A protein surface that mixes exposed hydrophobic side chains with charged ones poses a double problem: a binder has to cover the nonpolar patches without burying any charge that lacks a partner. The target here, an AlpA family phage regulatory protein from the Telluria group, presents such a surface across helices, strands and loops. The binder is a nanobody. All structures are computer models, and every effect on binding is predicted from them rather than measured.

Target sequence: MTHFNQRHSPPYKKADNIPIALQVTTPAPQELPPKFQELIDAAQASPNRSLLKLPETAKRSAMGESTIWRDVSRMTFVPPIRISIRSVAWIEAEVDALLAAKALISRTGAKVNLADFVTALIAA

Starting nanobody: QVQLVESGGGSVQAGGSLRLSCAASGQPIEEYTTGWFRQAPGKEREGVAALWTPRGKTYYADSVKGRFTVSLDNAKNTVYLQMNSLKPEDTALYYCAAGRPVATISLSPEDYDYWGQGTQVTVSA

Predicted starting complex, target first:
Amino acid sequence: MTHFNQRHSPPYKKADNIPIALQVTTPAPQELPPKFQELIDAAQASPNRSLLKLPETAKRSAMGESTIWRDVSRMTFVPPIRISIRSVAWIEAEVDALLAAKALISRTGAKVNLADFVTALIAA
Amino acid sequence: QVQLVESGGGSVQAGGSLRLSCAASGQPIEEYTTGWFRQAPGKEREGVAALWTPRGKTYYADSVKGRFTVSLDNAKNTVYLQMNSLKPEDTALYYCAAGRPVATISLSPEDYDYWGQGTQVTVSA
């Protein structure tokens, strides 16, 4: 019995990538309260372009690595960006904005859909 | 690491239907973006459909829109490709693939890290 390791994809015609935040069937985002929009605006304007690998993202957020992936799958944590084949990383400013939004919800009781916040945060 | 096993391939007459399954093990498949790809003899592998599990977004190649549907059964840790109104040009080896979810959905094989062995679909005229 002979098998080749299938970790590397064969040559192929490249297909377009479609931004998830811009997918057609999503209803228009609900208007976010001003404090939450300020968090988004600050993150998008931030000069900090540092990237975090998963262990550092987990440490920074006080979350388990598997919890991060589950919350990404629910859009309650920011998705990472692809930095190379089989390698992803998180934008630090986006992680910090998410954590600030969570803190604001917890301390004020704001009724904000966290998935809508994350969707708006990554739309830039 | 997630492992993927496709099933449900077979032979069918044009106009018929098949449902492919991609059973995942090792990790919850809902934590991944999944894609279906196909390759006919002498052709390049092409993306057919993708499911971005965050918020359930889907993306289909133009050649299959309206005929193929992806879906997820979390309880069975399985992704499905429902293929209706099959045509002879749909004949190919079909692969399931998974990648970590990022802020885009893609039919590019390069964006997927884990692959199944493939299941054959043959559509006769």
């Amino acid at each position: 019995m002979t098998h080749f390791n299938q970790r590397h994809s064969p040559p192929y015609k490249k297909a377009d990538n479609i931004p998830i935040a811009l997918q057609v069937t999503t209803p228009a985002p609900q208007e976010l309260p001003p404090k939450f929009q300020e968090l988004i605006d600050a993150a998008q304007a931030s000069p900090n372009r540092s990237l975090l690998k998963l262990p550092e993202t987990a440490k920074r957020s006080a979350m388990g690595e598997s919890t991060i992936w589950r919350d990404v799958s629910r859009m309650t944590f920011v998705p990472p960006i692809r930095i190379s084949i089989r390698s992803v990383a998180w934008i630090e400013a986006e992680v910090d904005a998410l954590l600030a939004a969570k803190a604001l919800i917890s301390r004020t009781g704001a009724k904000v859909n966290l998935a809508d916040f994350v969707t708006a945060l990554i739309a830039a | 690491q997630v492992q993927l096993v496709e099933s449900g391939g077979g032979s069918v007459q044009a106009g018929g239907s098949l449902r492919l399954s991609c059973a995942a093990s090792g990790q919850p498949i809902e934590e991944y973006t999944t894609g279906w790809f196909r390759q006919a003899p002498g052709k390049e592998r092409e993306g057919v459909a993708a499911l971005w599990t965050p918020r359930g977004k889907t993306y289909y190649a133009d050649s299959v829109k309206g005929r193929f549907t992806v879906s997820l059964d979390n309880a069975k840790n399985t992704v499905y490709l429902q293929m209706n109104s099959l045509k002879p040009e749909d004949t190919a080896l079909y692969y399931c693939a998974a990648g970590r979810p990022v802020a885009t959905i893609s039919l590019s094989p390069e964006d997927y890290d884990y692959w199944g062995q493939g299941t054959q679909v043959t559509v006769s005229a």

At the outset, the binder's CDR1 loop touches target Trp69 and Arg70, and its CDR2 lies against target Ser73 and Met75. Its CDR3 spans target Trp69, Pro80, Arg82 and Tyr12. Each step makes one or more swaps in the running best, which is initially this nanobody.

Step 1 swaps glutamate 31 to phenylalanine, arginine 55 to valine, leucine 107 to methionine and aspartate 111 to arginine. The variant is predicted to bind far worse, and it cannot be placed reliably on the target. In CDR2, valine cannot reproduce the salt bridge to target Asp116 or the hydrogen bond to Thr119, while binder Arg111 would bring positive charge near target Arg82. Either could contribute, though neither swap is isolated.

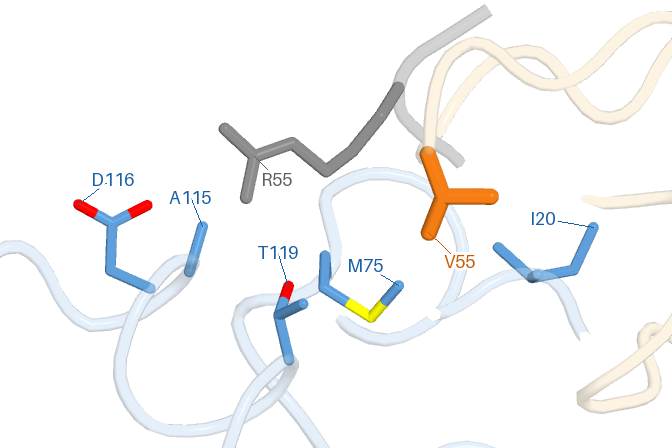
Arginine 55 to valine, laid onto the earlier pose near target Met75, Asp116 and Thr119, with the old side chain gray, the new one orange and target residues blue. Here and below, any dashes link polar atoms that lie close in one sampled model; the text follows the consensus of the predictions, so the two can differ.

Step 2, alanine 103 to leucine in CDR3, is expected to hurt. The alanine only grazes target Pro79, Pro80 and Ile122, and the leucine variant has no dependable pose. Despite those nonpolar neighbours, a branched hydrocarbon apparently suits this spot poorly.

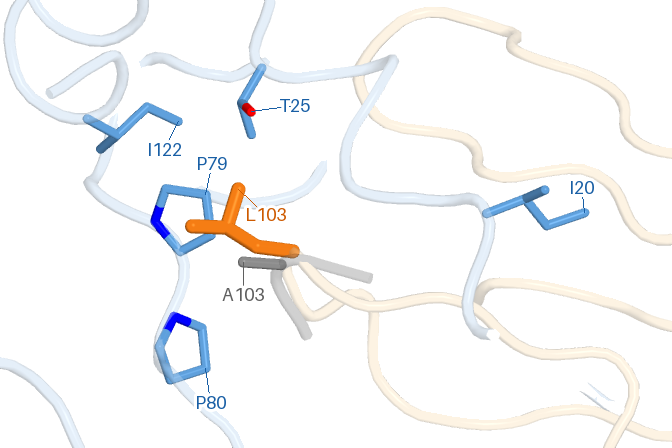
Alanine 103 to leucine, with target Pro79, Pro80 and Ile122.

In step 3, glutamate 110 to glutamine is predicted to be neutral and is not kept. Both CDR3 side chains rest against target Tyr12, and the amide adds a hydrogen bond to it. That bond may merely replace one to water, and the negative charge seems dispensable.

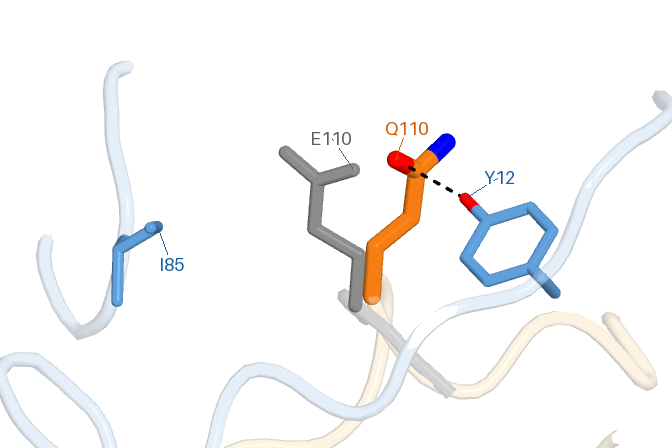
Glutamate 110 to glutamine, with target Tyr12 and Ile85.

Step 4 pairs tryptophan 52 to histidine with serine 106 to glycine, and is predicted to be strongly deleterious. No trustworthy pose emerges. Binder Trp52, in CDR2, lays its broad ring against target Met75, a contact that the smaller, more polar histidine probably cannot match. Binder Ser106 has no stable partner, though glycine there could also loosen CDR3.

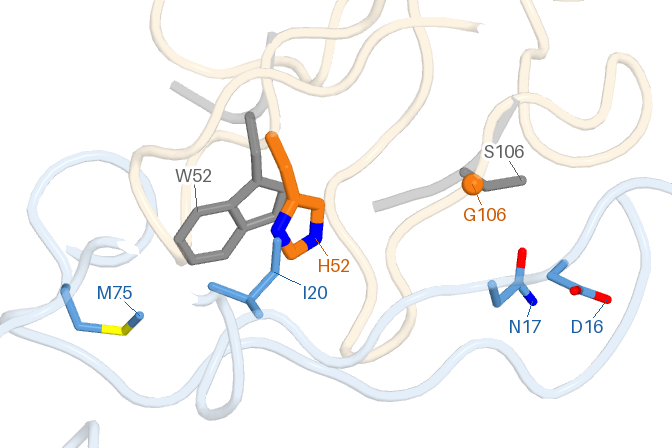
Tryptophan 52 to histidine and serine 106 to glycine, laid onto the earlier pose near target Asn17, Ile20 and Met75.

Step 5 swaps tyrosine 112 to threonine, and the variant is predicted to bind worse. Neither residue holds a contact with the target, yet the nanobody shifts. Binder Glu31 and Pro101 leave target Trp69, and binder Asp111 loses its backbone hydrogen bond to target Arg82, while contacts form with target Leu22 and Pro80. The tyrosine may support the shape of CDR3 from within.

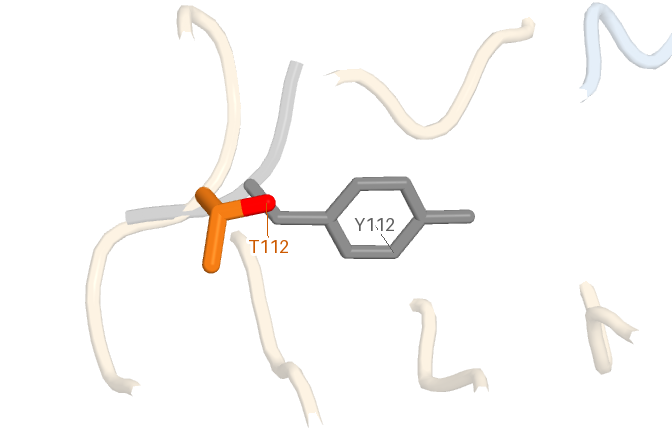
Tyrosine 112 to threonine, with the old binder laid onto the new pose.

Step 6, alanine 103 to arginine, is expected to help, and this design becomes the running best. Where alanine hardly reached, arginine runs along target Pro79, Ile81 and Ile122, hydrogen bonds to the Pro79 backbone and forms a salt bridge with Glu94. The pose shifts, costing binder Asp111 its backbone bond to target Arg82. The contrast with leucine suggests that this spot suits a long, slender chain with a positive tip.

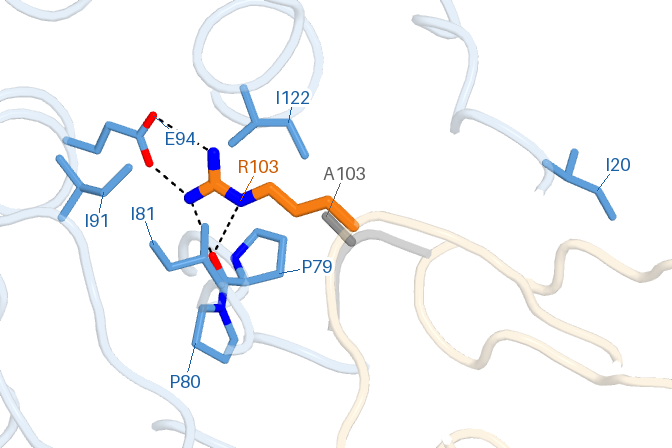
Alanine 103 to arginine, with target Pro79, Ile81, Glu94 and Ile122.

Step 7 combines leucine 107 to isoleucine with aspartate 113 to tyrosine. Predicted binding is essentially unchanged, so neither is carried forward. In CDR3, position 107 still has no lasting partner, and position 113 leans on target Arg86 with either side chain.

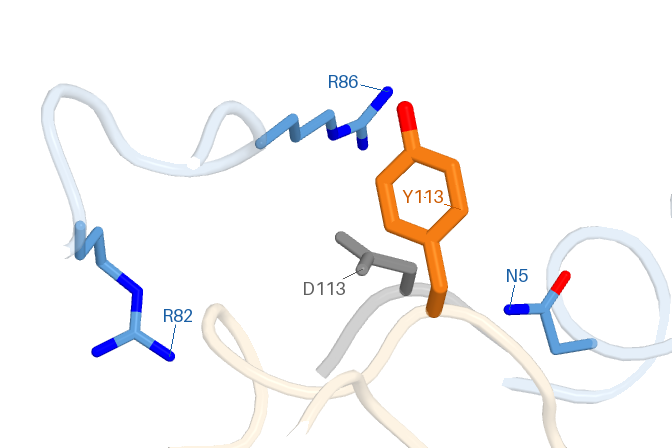
Aspartate 113 to tyrosine, with target Arg82 and Arg86.

Step 8 swaps arginine 55 to proline and arginine 103 to proline, which is expected to hurt badly. The variant finds no reliable placement. Proline can supply neither the first arginine's hydrogen bond to target Thr119 nor the second's salt bridge to target Glu94, and its ring may distort both loops.

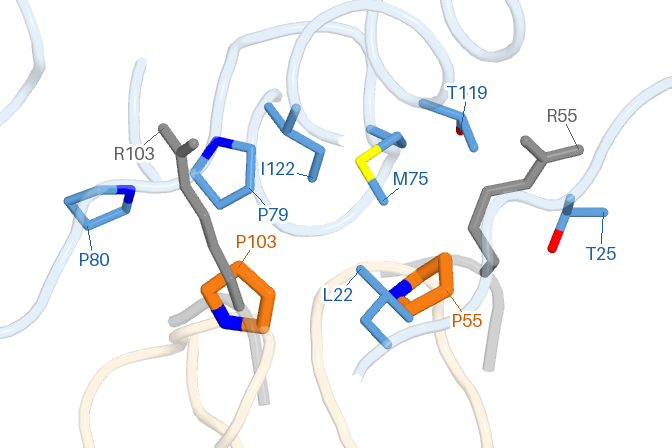
Arginine 55 to proline and arginine 103 to proline, laid onto the earlier pose near target Met75, Pro79 and Thr119.

Step 9 brings valine 102 to isoleucine, arginine 103 to asparagine, threonine 104 to proline and proline 109 to arginine. Together they are predicted to be deleterious. The nanobody docks differently: its residue 102 moves from target Val88 to Arg82, and its residue 109 leaves target Tyr12. Binder Asn103 still touches target Pro79 and Ile122 and pairs backbones with Pro80, but the bridge to Glu94 is gone, plausibly one part of the cost.

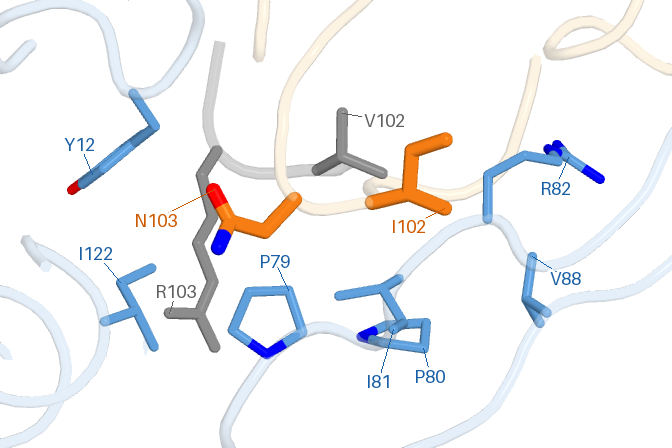
Arginine 103 to asparagine and valine 102 to isoleucine, with target Pro79, Pro80, Arg82 and Val88.

With arginine 100 to isoleucine and valine 102 to methionine, the step 10 variant is predicted to bind much worse. The original CDR3 residues sit against target Trp69 and Val88, respectively. The replacements may fit that surface poorly, but the pose is too uncertain to show how.

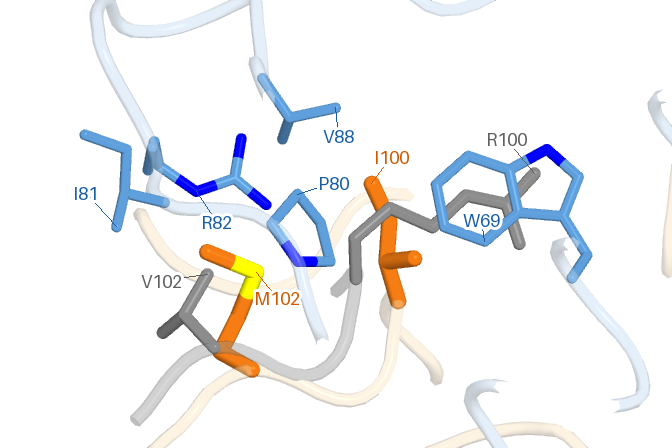
Arginine 100 to isoleucine and valine 102 to methionine, with target Trp69 and Val88.

Step 11, glutamate 30 to aspartate in CDR1, is expected to make little difference and is set aside. Glutamate skims target Ser73 and Arg74, and the shorter acid skims only Ser73. A shift lets binder Arg55 and Arg103 hydrogen bond to the target backbone at Ala115 and Pro80, respectively, without evident benefit.

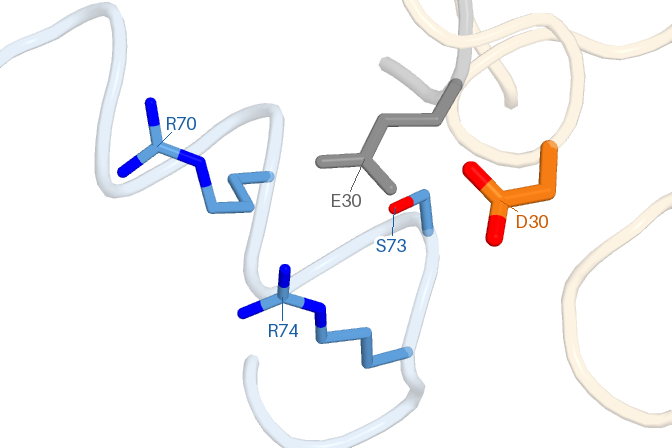
Glutamate 30 to aspartate, with target Ser73 and Arg74.

Step 12 repeats glutamate 30 to aspartate and adds proline 101 to isoleucine. This variant is predicted to bind far better, and both swaps enter the running best. Since the aspartate alone was neutral, the gain points to binder Ile101. Proline touched target Trp69 and Val72, whereas isoleucine, in a shifted pose, covers Val72 and Ser73. Its branched chain may fit this helix more closely, and removing the proline ring may let CDR3 settle.

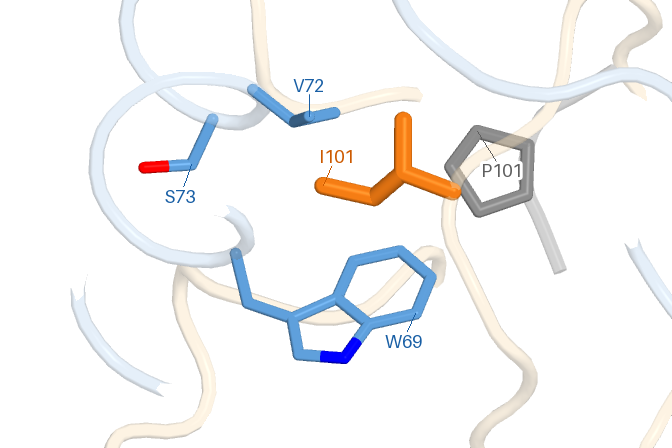
Proline 101 to isoleucine, with target Trp69, Val72 and Ser73.

Step 13 swaps leucine 51 to histidine, arginine 100 to lysine, serine 108 to alanine and aspartate 111 to leucine. The set is predicted to be beneficial and is carried forward whole. Binder Lys100 keeps target Trp69 and adds Val88, while binder Ala108 meets target Pro19. Binder Asp111, which by now has a salt bridge and a backbone hydrogen bond to target Arg82, gives way to a leucine nestled among target Pro19, Arg82 and Ile85.

As the pose adjusts, binder Thr104 reaches target Ala21 and Gln23, and binder Glu110 reaches target Pro19. Binder His51 has no persistent contact. Wider coverage of this largely nonpolar target loop may explain the gain, but no single swap can claim it.

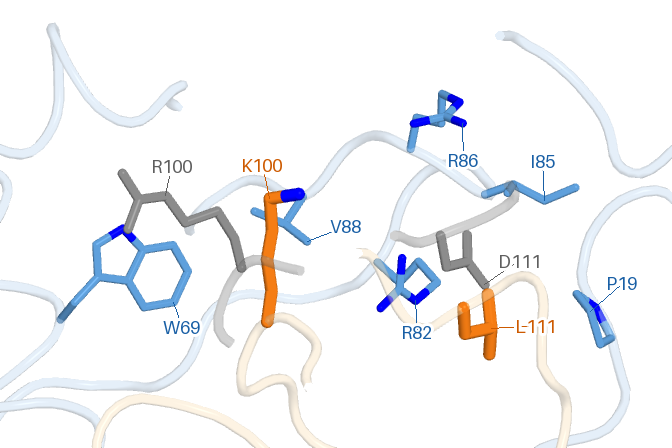
Arginine 100 to lysine and aspartate 111 to leucine, with target Pro19, Trp69, Arg82, Ile85 and Val88.

Step 14, proline 54 to glycine, is expected to hurt severely. Proline presses on target Ser73 and Met75, while glycine scarcely reaches Ser73. Next door, binder Arg55 settles onto target Met75 and loses its hydrogen bonds to Ala115 and Thr119. The proline probably provides both packing and the stiffness that aims this arginine.

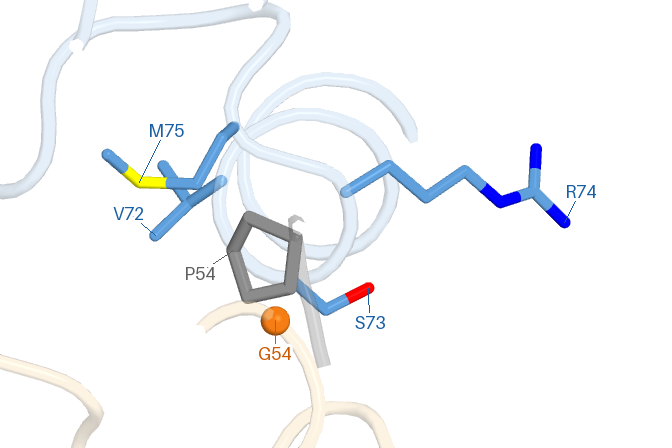
Proline 54 to glycine, with target Ser73 and Met75.

Step 15 makes the swaps aspartate 30 to serine, lysine 57 to arginine, glutamate 110 to isoleucine and leucine 111 to glutamate. The predicted effect is neutral, and the running best stands. Binder Ile110 exchanges target Pro19 for Tyr12 and Ile85, and binder Glu111 trades some packing for a salt bridge with target Arg82. Binder residues 57 and 104 lose target Val24 and Ala21, respectively. Gains and losses may simply cancel.

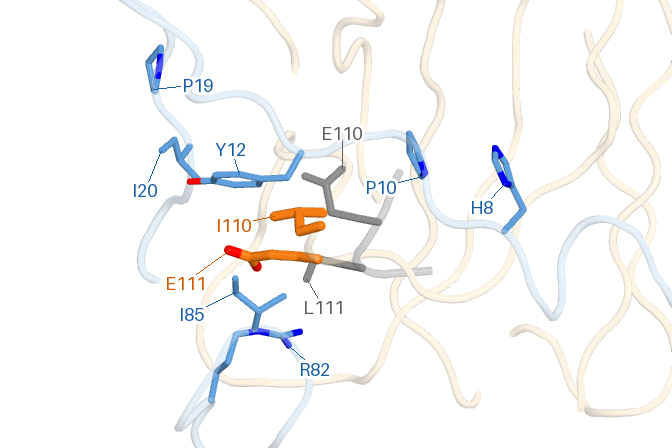
Glutamate 110 to isoleucine and leucine 111 to glutamate, with target Tyr12, Pro19, Arg82 and Ile85.

In step 16, valine 102 to glutamate and threonine 104 to leucine are predicted to be highly deleterious, leaving no credible pose. Binder Val102 sits against target Arg82 and Val88, where a carboxylate might be costly to bury despite the nearby arginine. Leucine could also crowd target Ala21, Leu22 and Gln23, which the threonine touches.

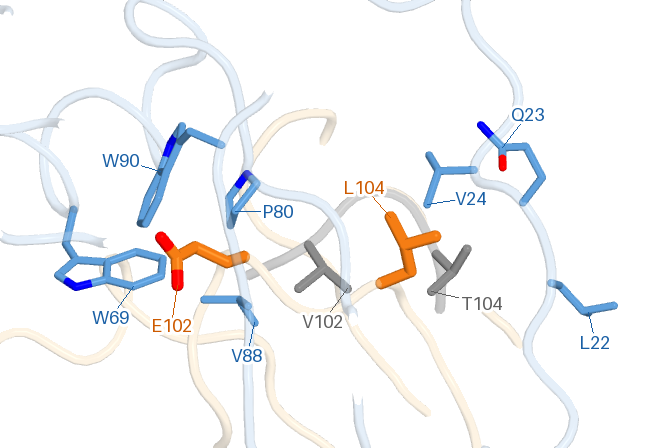
Valine 102 to glutamate and threonine 104 to leucine, laid onto the earlier pose near target Leu22, Gln23 and Val88.

Step 17 combines tryptophan 52 to tyrosine, isoleucine 101 to proline, threonine 104 to glycine and proline 109 to alanine. The variant is predicted to bind far worse. Binder Tyr52 lacks the tryptophan's contacts with target Val24 and Met75, and binder Gly104 releases target Ala21 through Gln23. Binder Pro101 still touches the target helix but reverses an earlier favorable swap. Packing elsewhere on target Leu22 and Val88 also goes, so the cost may be shared.

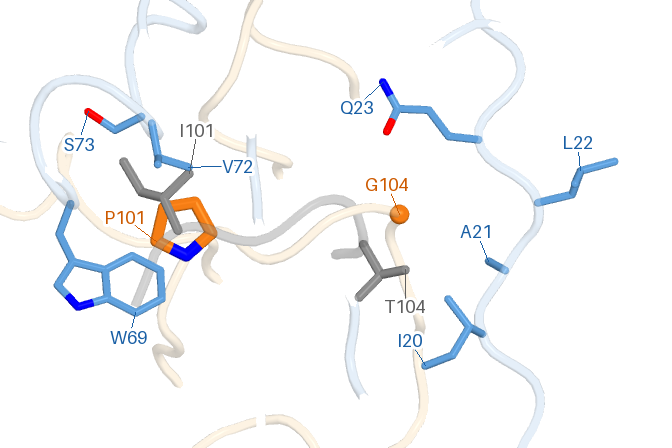
Isoleucine 101 to proline and threonine 104 to glycine, with target Ala21, Gln23, Trp69 and Val72.

Step 18, threonine 104 to glutamate with serine 106 to lysine, is expected neither to help nor to hurt, and is not kept. Both positions lose their contacts in the target loop around Ala21, and other packing on target Pro19 and Val24 disappears. Binder Arg103 gains a backbone hydrogen bond with target Pro80. The contacts do not explain why so much loss is tolerated.

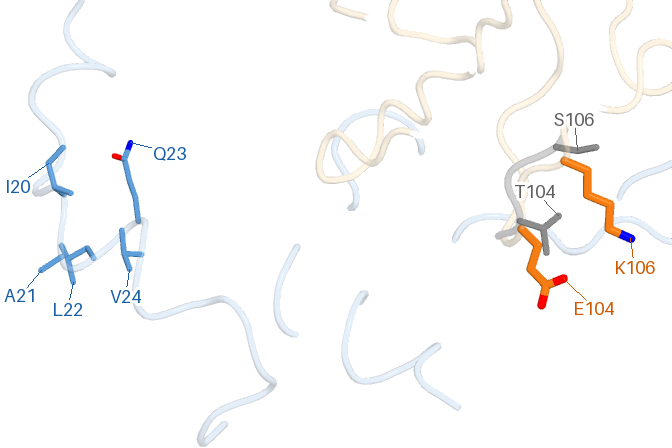
Threonine 104 to glutamate and serine 106 to lysine, with target Ala21, Leu22 and Gln23.

The overall best is the design from step 13, which is predicted to bind far better than the start and has a confidently modelled interface. It carries Asp30, His51, Lys100, Ile101, Arg103, Ala108 and Leu111.

Final nanobody: QVQLVESGGGSVQAGGSLRLSCAASGQPIDEYTTGWFRQAPGKEREGVAAHWTPRGKTYYADSVKGRFTVSLDNAKNTVYLQMNSLKPEDTALYYCAAGKIVRTISLAPELYDYWGQGTQVTVSA

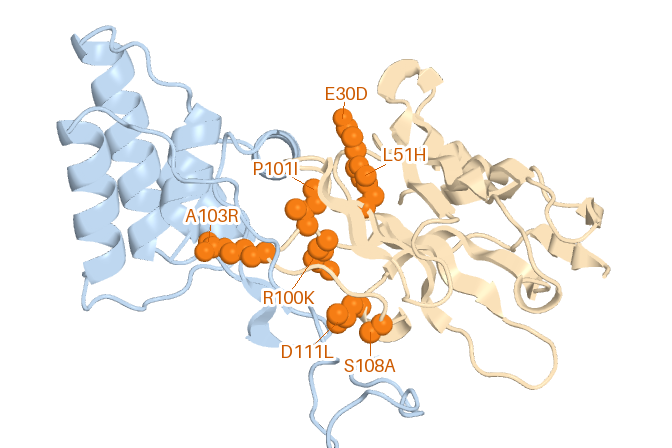
The final complex, with the target pale blue, the binder pale orange and side chains that differ from the start as orange spheres.

Against this target, the predictions favor a CDR3 with a branched hydrophobic residue at 101, against target Val72 and Ser73, and arginine at 103, reaching past nonpolar residues to target Glu94. In CDR2 they favor a rigid proline at 54. Evidence from combined swaps is less direct, but supports a large aromatic at 52 for target Val24 and Met75, arginine at 55 for target Asp116 and Thr119, a long basic chain at 100 for target Trp69, and compact valine at 102 for target Val88.

Binder positions 30, 110 and 113 appear permissive, and position 111 can meet target Arg82 with either leucine or an acid. The predictions disfavor glycine at 54, proline at 101, leucine at 103 and threonine in place of binder Tyr112, even though that tyrosine has no steady hold on the target. They also disfavor combinations that shrink binder Trp52, replace Val102, or remove Arg55 or Arg103.